# Minibinder swaps against a Paracoccus DUF2218 protein

The site on this DUF2218 domain-containing protein from Paracoccus poses a problem of mixed chemistry. Arginines, lysines and histidines lie among acidic and hydrophobic side chains, so a binder has to cover nonpolar surface without stranding charged groups away from water.

Target sequence: MQSSADFPTTRGAQLMQTLAKHFGHKIPVEIADDRAVISFDFGDALAETTEAGLRLQVTGKDAEAVRKLADVVESHLLRFAHREEPKPLEWTRPA

Starting minibinder, 83 residues: GPERRAAIDRRLDIILSFIRHLPDDLEIFRPETDEEYRRYYEELRRELEELLEGVPEEYVPRLRALFRDRMERERRRIEEARQ

Computed backbone of the complex, before any changes:
């Protein structure tokens, strides 16, 4: 079951790296040139750079895990990008 | 004006969400020693101070207190669960 959101930004690659570094101290993170995969105990988060900024995808076993992952990822992303005065993300319905 | 007020409200929402998610951070990073906890606390406190830049001074003391109280509550919860 998964959900996704797009975050418009001129700093997509930098924010992807910031997310990966933040979590990578304690949990598994795989980083490629344009994407990072963060492996939580309760599911996975993907952050991928795009032309418009950053795409986020969270995957979990049920809707509760997906909502928790989306909340955690969004909270961290918005605080790291606070100087851009970001709006809340619009997540797709879990499916 | 209304645009500045909206920007302040968005920043306050980000700060409150950060504080609300501190239990998730502590569960993920799970400091096991006093030194690890102190280091992690200072990292989070520095992030709070960055978020407070540009926030009207009237909000700052309460937001700092909410952060400290939430961190302390979560440390006590973790220590009690060890029993």
């Amino acid at each position: 079951m998964q959900s996704s959101a797009d975050f418009p930004t001129t700093r997509g690659a930098q924010l992807m790296q910031t997310l990966a570094k933040h979590f990578g101290h304690k949990i598994p993170v795989e980083i490629a040139d344009d994407r990072a995969v963060i492996s939580f105990d309760f599911g996975d988060a993907l952050a991928e750079t795009t032309e418009a900024g950053l795409r986020l995808q969270v995957t979990g076993k049920d809707a509760e895990a997906v909502r928790k992952l989306a909340d955690v990822v969004e909270s961290h992303l918005l605080r790291f990008a606070h100087r851009e005065e970001p709006k809340p993300l619009e997540w797709t319905r879990p499916a | 004006g209304p645009e500045r007020r909206a920007a302040i409200d968005r920043r306050l929402d980000i700060i409150l969400s950060f504080i609300r998610h501190l239990p998730d951070d502590l569960e993920i990073f799970r400091p096991e020693t006093d030194e690890e906890y102190r280091r992690y606390y200072e990292e989070l406190r520095r992030e709070l101070e960055e978020l407070l830049e540009g926030v009207p001074e009237e909000y700052v003391p309460r937001l700092r207190a909410l952060f400290r109280d939430r961190m302390e509550r979560e440390r006590r919860r973790i220590e009690e669960a060890r029993q």

All structures and outcomes here come from computation, and none from experiment. Each design applies its swaps to the binder that is the running best, initially the starting sequence.

## 1. p.Arg11Phe

Arg11, in the binder's first helix, lies against target His82 and hydrogen-bonds to its backbone. With p.Arg11Phe in place, predicted binding is weaker than for the running best. The ring touches target His82 and Glu85 but cannot donate the hydrogen bond, which probably explains the loss.

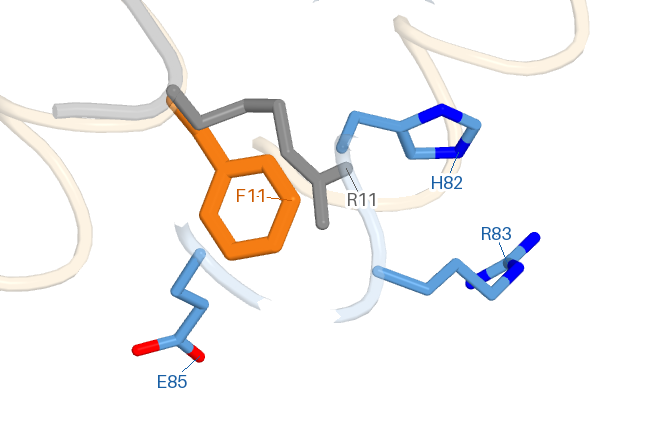
The p.Arg11Phe swap near target His82, Arg83 and Glu85, with the old side chain gray, the new one orange and target residues blue. Only one of the repeated predictions is pictured each time, with dashes for its possible hydrogen bonds; the text goes by what most predictions agree on, which may be fewer bonds.

## 2. p.Leu51Pro

Leu51, in the binder's second helix, rests on target Arg79 and His82. In the model, p.Leu51Pro disfavors binding. Proline reaches only His82, and binder Arg11 stops packing there. Reduced coverage is a likely cause, and proline may also strain the helix.

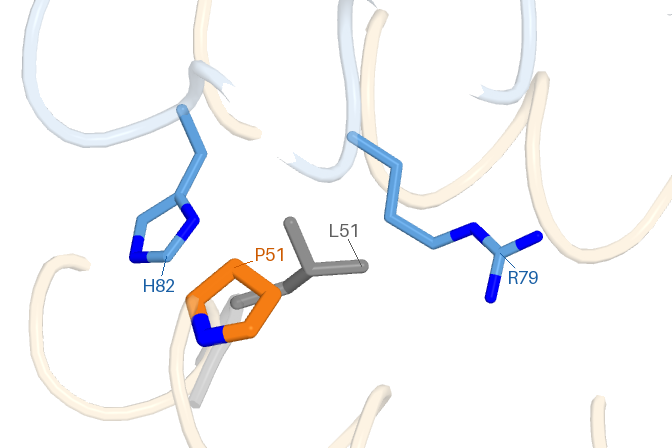
The p.Leu51Pro swap beside target Arg79 and His82.

## 3. p.Ile14Val

Ile14, in the first helix, nestles among target Leu78, Arg79 and Pro86. With p.Ile14Val, computed binding comes out weaker than for the running best. Valine, one carbon smaller, keeps Leu78 and Arg79 but misses Pro86, suggesting that isoleucine's extra reach matters.

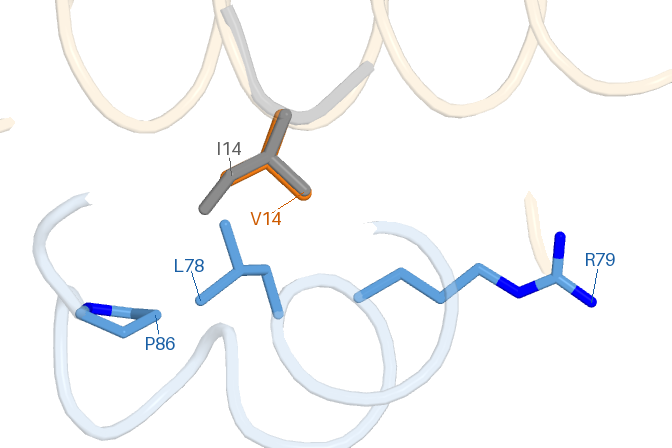
The p.Ile14Val swap with target Leu78, Arg79 and Pro86.

## 4. p.Phe18Trp and p.Ile28Leu

In the first helix, Phe18 leans on target Arg79, while Ile28 meets target Ile27 and Phe40. As far as predicted binding goes, p.Phe18Trp with p.Ile28Leu is highly detrimental. The model finds no reliable placement for the binder, so new contacts cannot be read. Tryptophan's bulk or leucine's different branching could be responsible.

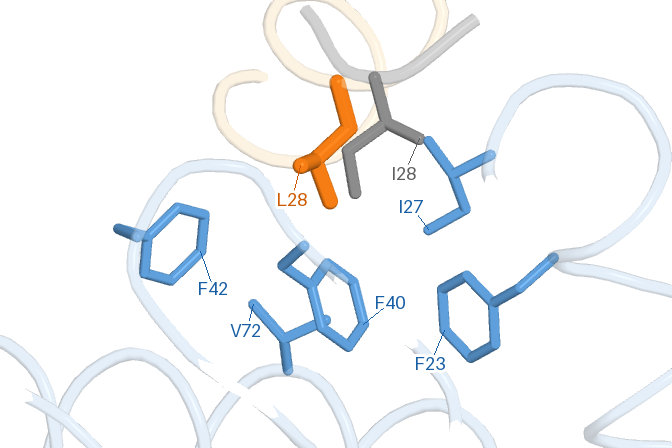
The p.Ile28Leu swap with target Phe23, Ile27, Phe40, Phe42 and Val72.

## 5. p.Ser17Asn and p.Ile28Val

Ser17, in the first helix, hydrogen-bonds to target Ser75, and Ile28 contacts target Ile27 and Phe40. With p.Ser17Asn and p.Ile28Val in place, modelled binding is weaker than for the running best. Asn17 only grazes Ser75, and Val28 just brushes target Phe23 and Lys26. Both positions lose their hold, so either could account for the result.

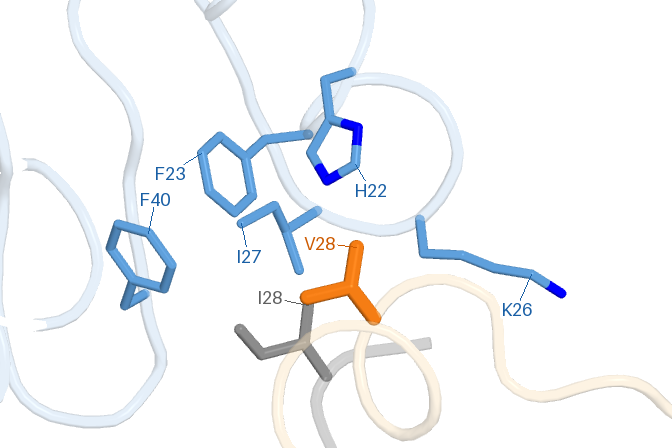
The p.Ile28Val swap with target His22, Phe23, Lys26, Ile27 and Phe40.

## 6. p.Leu51Ala

Leu51 covers target Arg79 and His82. The p.Leu51Ala swap is predicted to disfavor binding strongly. Alanine hardly reaches His82, and binder Arg11 again loses its packing there. New salt bridges elsewhere, from binder Arg30 to target Asp41 and binder Glu36 to target Lys26, apparently cannot make up for the missing hydrocarbon.

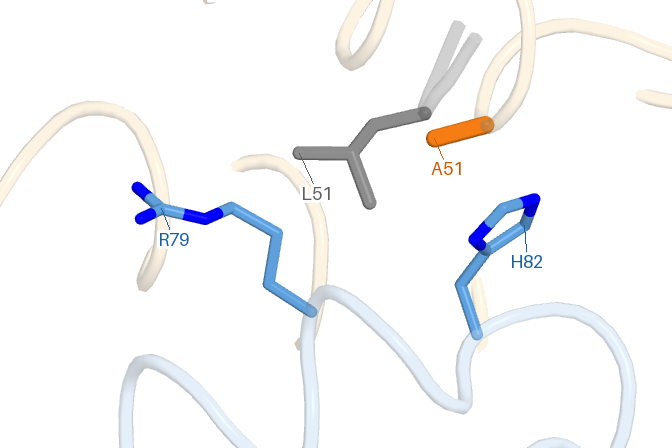
The p.Leu51Ala swap beside target Arg79 and His82.

## 7. p.Phe18Met

The ring of Phe18 sits against target Arg79. With p.Phe18Met, predicted binding comes out stronger, and this design becomes the running best. Methionine keeps that contact, while binder Glu53 loses its salt bridge to target Arg83. The contacts do not explain the gain, though a flexible chain may fit the arginine better than a rigid ring.

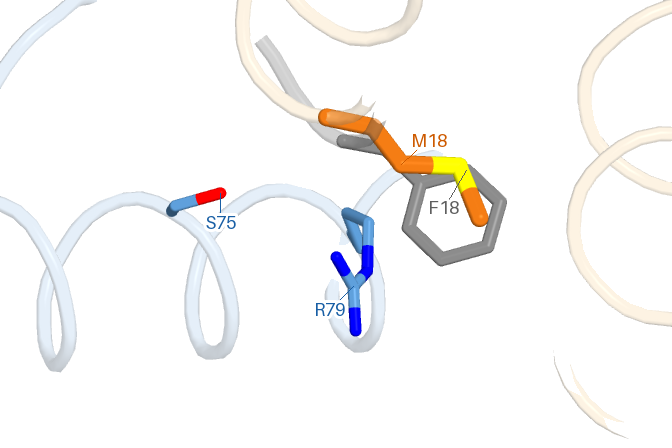
The p.Phe18Met swap near target Ser75 and Arg79.

## 8. p.His21Asn

His21, in the first helix, touches target Asp71 and Ser75 in the running best. For computed binding, p.His21Asn is beneficial, and it is carried forward alongside Met18. Asparagine contacts only Ser75, while binder Asp24 now also presses against target Lys68. A smaller polar side chain may let the helix settle more comfortably.

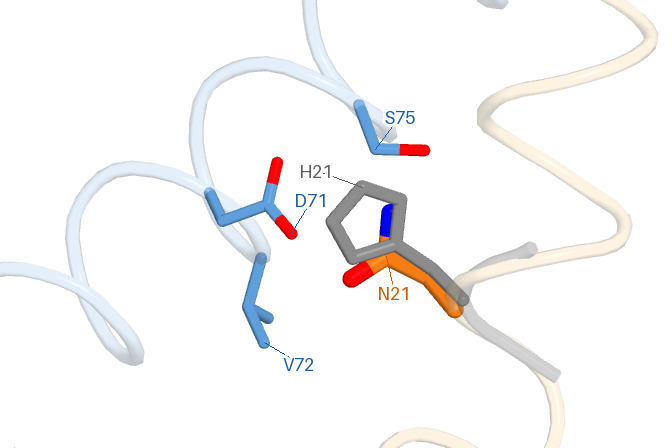
The p.His21Asn swap with target Asp71, Val72 and Ser75.

## 9. p.Ile14Val and p.Leu51Met

Ile14 now contacts target Leu78, Arg79, His82 and Pro86, and Leu51 shares Arg79 and His82. With p.Ile14Val and p.Leu51Met in place, predicted binding is much weaker than for the running best. Methionine retains leucine's partners, but valine holds only Leu78, and binder Ser17 loses its hydrogen bond. Design 3 suggests that valine contributes, although methionine's share is unknown.

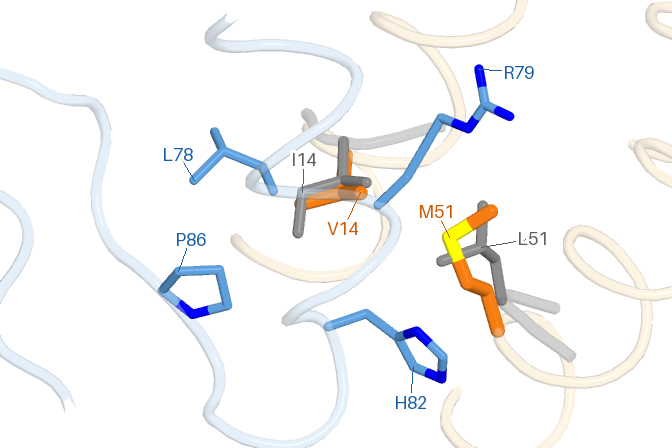
The p.Ile14Val and p.Leu51Met swaps with target Leu78, Arg79, His82 and Pro86.

## 10. p.Leu51Gly

Leu51 still spans target Arg79 and His82. In the model, p.Leu51Gly strongly disfavors binding. Glycine makes no lasting contact, and binder Arg11 loses both its packing and its hydrogen bond at His82. Together with proline and alanine, this suggests that leucine both covers the target and steadies Arg11.

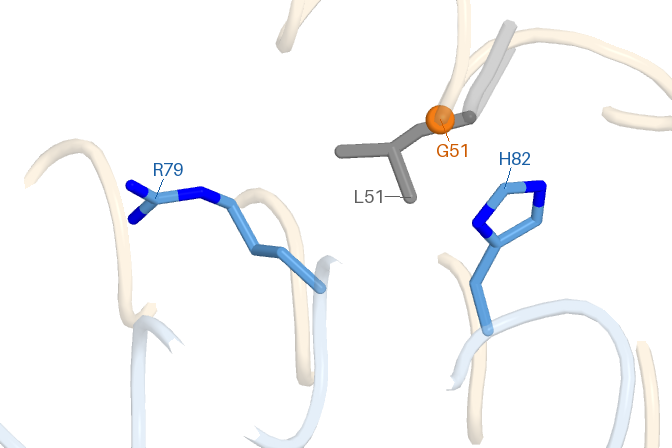
The p.Leu51Gly swap beside target Arg79 and His82.

## 11. p.Glu47Asn

Glu47, in the second helix, forms a salt bridge with target Arg79. With p.Glu47Asn, modelled binding comes out weaker than for the running best. The shorter, neutral asparagine scarcely touches Arg79, so the lost charge pairing is the likely cost.

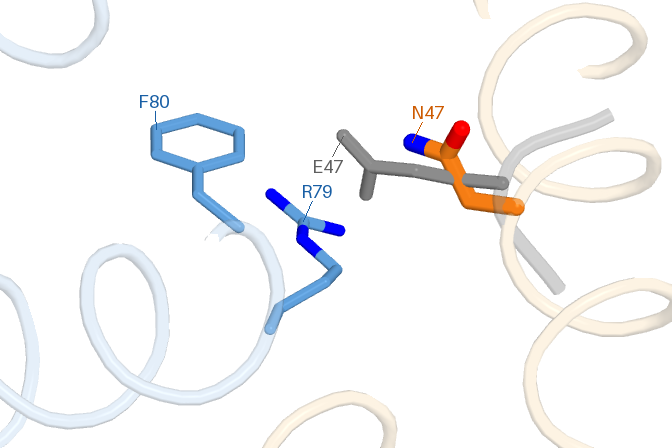
The p.Glu47Asn swap near target Arg79 and Phe80.

## 12. p.Ile14Glu

Ile14 sits amid target Leu78, Arg79, His82 and Pro86. As far as predicted binding goes, p.Ile14Glu is severely detrimental. No dependable binding arrangement emerges. Despite the nearby arginine, a carboxylate probably pays too much to shed its water against leucine and proline.

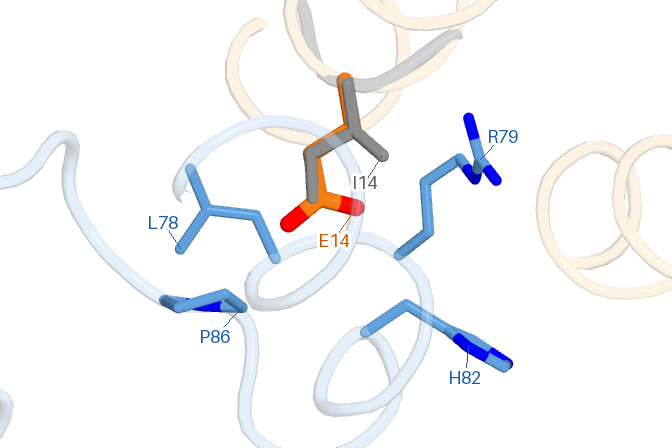
The p.Ile14Glu variant laid onto the earlier design's pose, with target Leu78, Arg79, His82 and Pro86.

## 13. p.Arg10Leu and p.Asp24Phe

In the first helix, Arg10 hydrogen-bonds to the backbone of target Glu85 and touches target Lys87. Asp24 contacts target Val72 and forms a salt bridge with target Lys68. With p.Arg10Leu and p.Asp24Phe in place, computed binding is weaker than for the running best.

Leu10 merely skims the target's Glu85 to Pro88 loop. Phe24 reaches target Phe40, Phe42 and Val72, while binder Ile28 loses the latter two and binder Glu27 loses its bridge to Lys68. The missing hydrogen bond or crowding by the ring could be to blame.

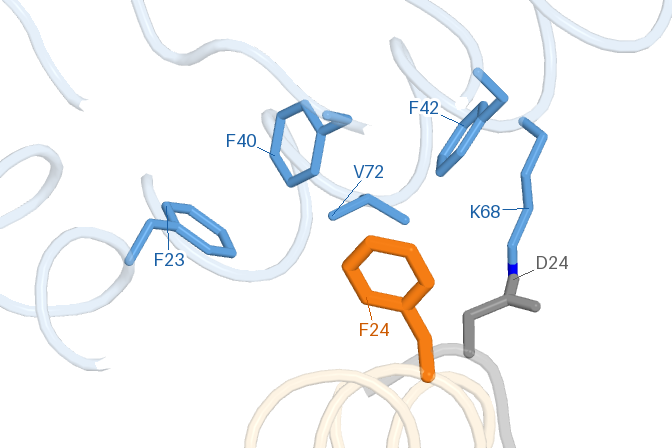
The p.Asp24Phe swap with target Phe23, Phe40, Phe42, Lys68 and Val72.

## 14. p.Ile14Met and p.Asp25Glu

Ile14 contacts target Leu78, Arg79, His82 and Pro86, and Asp25, in the same helix, forms a salt bridge with Arg79. Together, p.Ile14Met and p.Asp25Glu are predicted to disfavor binding strongly. Methionine keeps isoleucine's partners, whereas Glu25 leaves Arg79 to hydrogen-bond with target His22 and His76. Binder Arg10 and Ser17 also lose hydrogen bonds. The broken bridge is a plausible cause, but neither swap is tested alone.

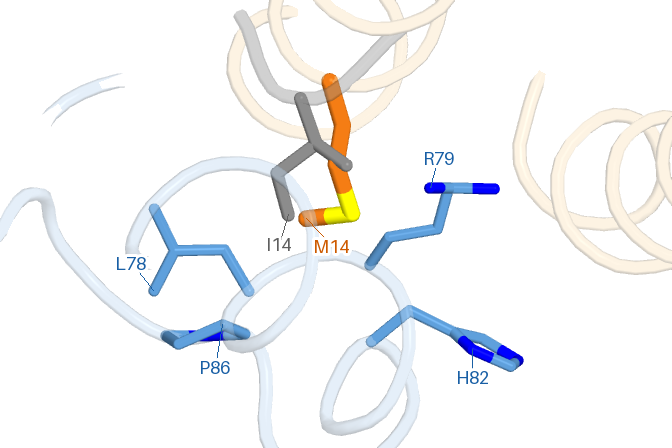
The p.Ile14Met swap with target Leu78, Arg79, His82 and Pro86.

## 15. p.Ala7His

Ala7, early in the first helix, touches target Glu85. With p.Ala7His, predicted binding comes out weaker than for the running best. Histidine keeps the contact and adds a hydrogen bond to Glu85, so the contacts leave this loss unexplained.

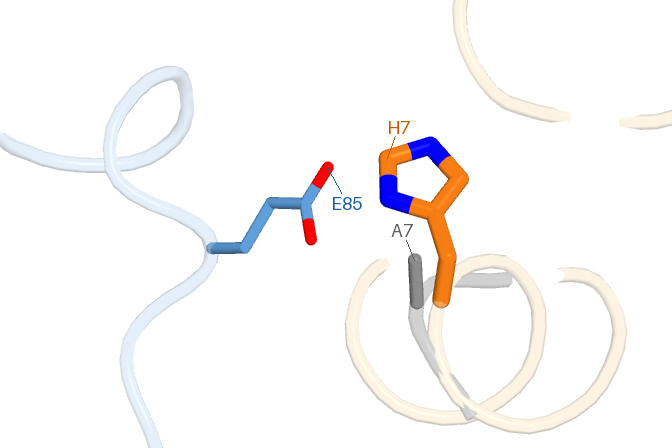
The p.Ala7His swap beside target Glu85.

## 16. p.Arg11Lys and p.Ile28Leu

Arg11 holds target His82 through packing and a backbone hydrogen bond, and Ile28 now lies against target Phe40, Phe42 and Val72. For modelled binding, p.Arg11Lys with p.Ile28Leu is highly detrimental. Lysine finds no stable partner, hinting that positive charge alone cannot replace arginine. Leucine shifts to target Ile27 and Phe40. It also appears in design 4, but never alone, so its part is uncertain.

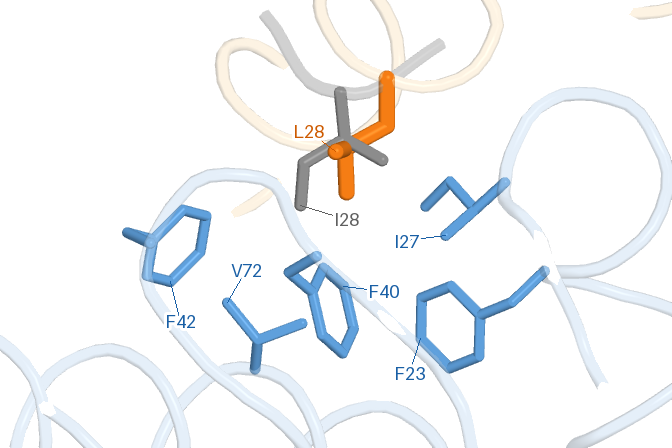
The p.Ile28Leu swap with target Phe23, Ile27, Phe40, Phe42 and Val72.

## 17. p.Asp24Ile and p.Leu26Phe

Asp24 contacts target Val72 and pairs with target Lys68, while binder Leu26, also in the first helix, has no regular target partner. With p.Asp24Ile and p.Leu26Phe in place, predicted binding is stronger, and both swaps join the running best.

Ile24 gives up the salt bridge but still lies against Lys68 and Val72. Binder Asn21 gains target Asp71 and binder Ile28 gains target Phe23, though Ser17 loses its hydrogen bond. Isoleucine may suit the valine and the lysine's hydrocarbon stem without crowding Ile28. Phe26 stays off the target but could help indirectly, so the credit cannot be divided.

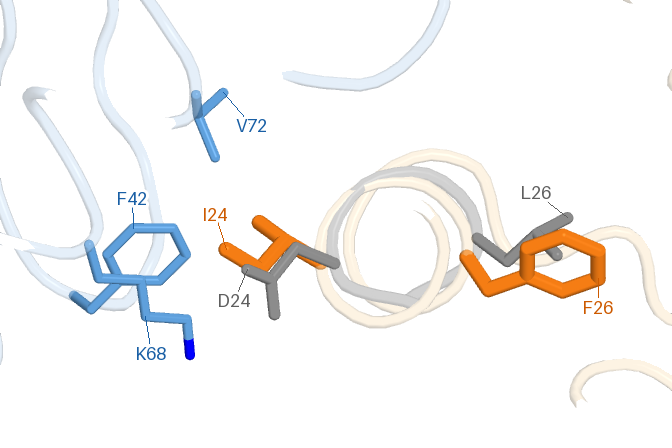
The p.Asp24Ile and p.Leu26Phe swaps with target Phe42, Lys68 and Val72.

## 18. p.Leu44Phe

Leu44, in the second helix, only brushes target Arg79. In the model, p.Leu44Phe strongly disfavors binding. The ring makes equally little contact, but binder Asp25 loses its bridge to Arg79 and binder Ile28 leaves target Phe23. The added bulk may disturb how the binder presents these side chains.

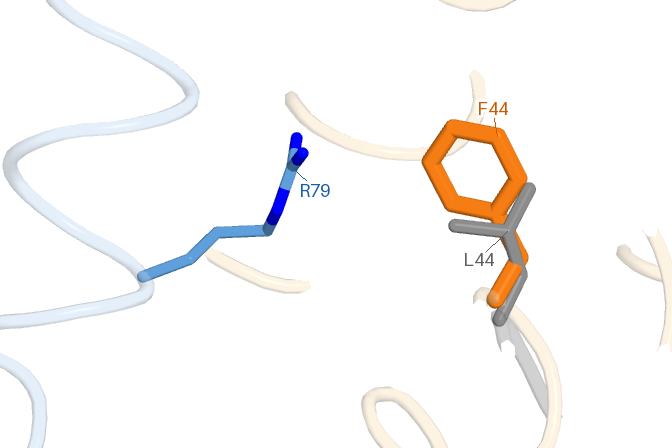
The p.Leu44Phe swap near target Arg79.

## 19. p.Phe29Thr

Phe29, in the first helix, lies against target His22, Phe23 and Lys26. With p.Phe29Thr, computed binding comes out far weaker than for the running best. Threonine just grazes Lys26, and polar contacts rearrange along the helix. A small polar side chain probably cannot cover this largely aromatic patch.

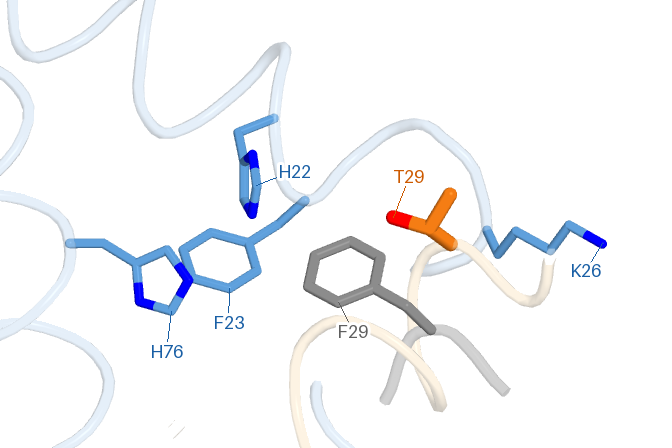
The p.Phe29Thr swap with target His22, Phe23, Lys26 and His76.

## What this target wants from a binder

The overall best is design 17, carrying p.Phe18Met, p.His21Asn, p.Asp24Ile and p.Leu26Phe. It is predicted to bind far better than the start, and its interface is modelled with confidence.

Final sequence: GPERRAAIDRRLDIILSMIRNLPIDFEIFRPETDEEYRRYYEELRRELEELLEGVPEEYVPRLRALFRDRMERERRRIEEARQ

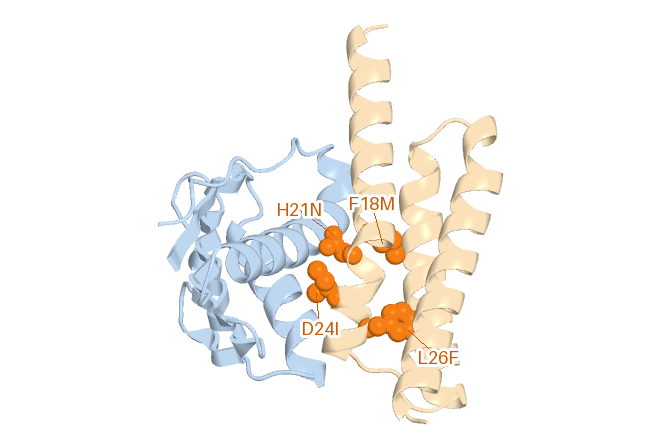
The final complex, with the target pale blue, the binder pale orange and side chains that differ from the start as orange spheres.

The predictions favor a binder that surrounds target Arg79 with both hydrocarbon and negative charge. Binder Ile14 and Met18 supply the packing, and Asp25 and Glu47 the salt bridges. Next door, target His82 is best served by a full-length leucine at binder position 51 and an arginine at 11 that bonds to its backbone. Binder Arg10 similarly holds the backbone of target Glu85, though it is never swapped alone.

Further along the first helix, the predictions favor a compact polar residue at 21, facing target Asp71 and Ser75, and an aromatic ring at 29, against target His22, Phe23 and Lys26. Isoleucines at 24 and 28 suit the hydrophobic surface around target Val72, Phe40 and Phe42, although that evidence comes from paired swaps.

The changes to avoid, on these predictions, are shrinking binder positions 14, 29 or 51, placing an acid at 14, removing the acid at 47, and putting rings at 7, 11 or 44. Designs that break the bridge from binder Asp25 to target Arg79 fare especially poorly in the model, and an added hydrogen bond is no guarantee of a predicted gain.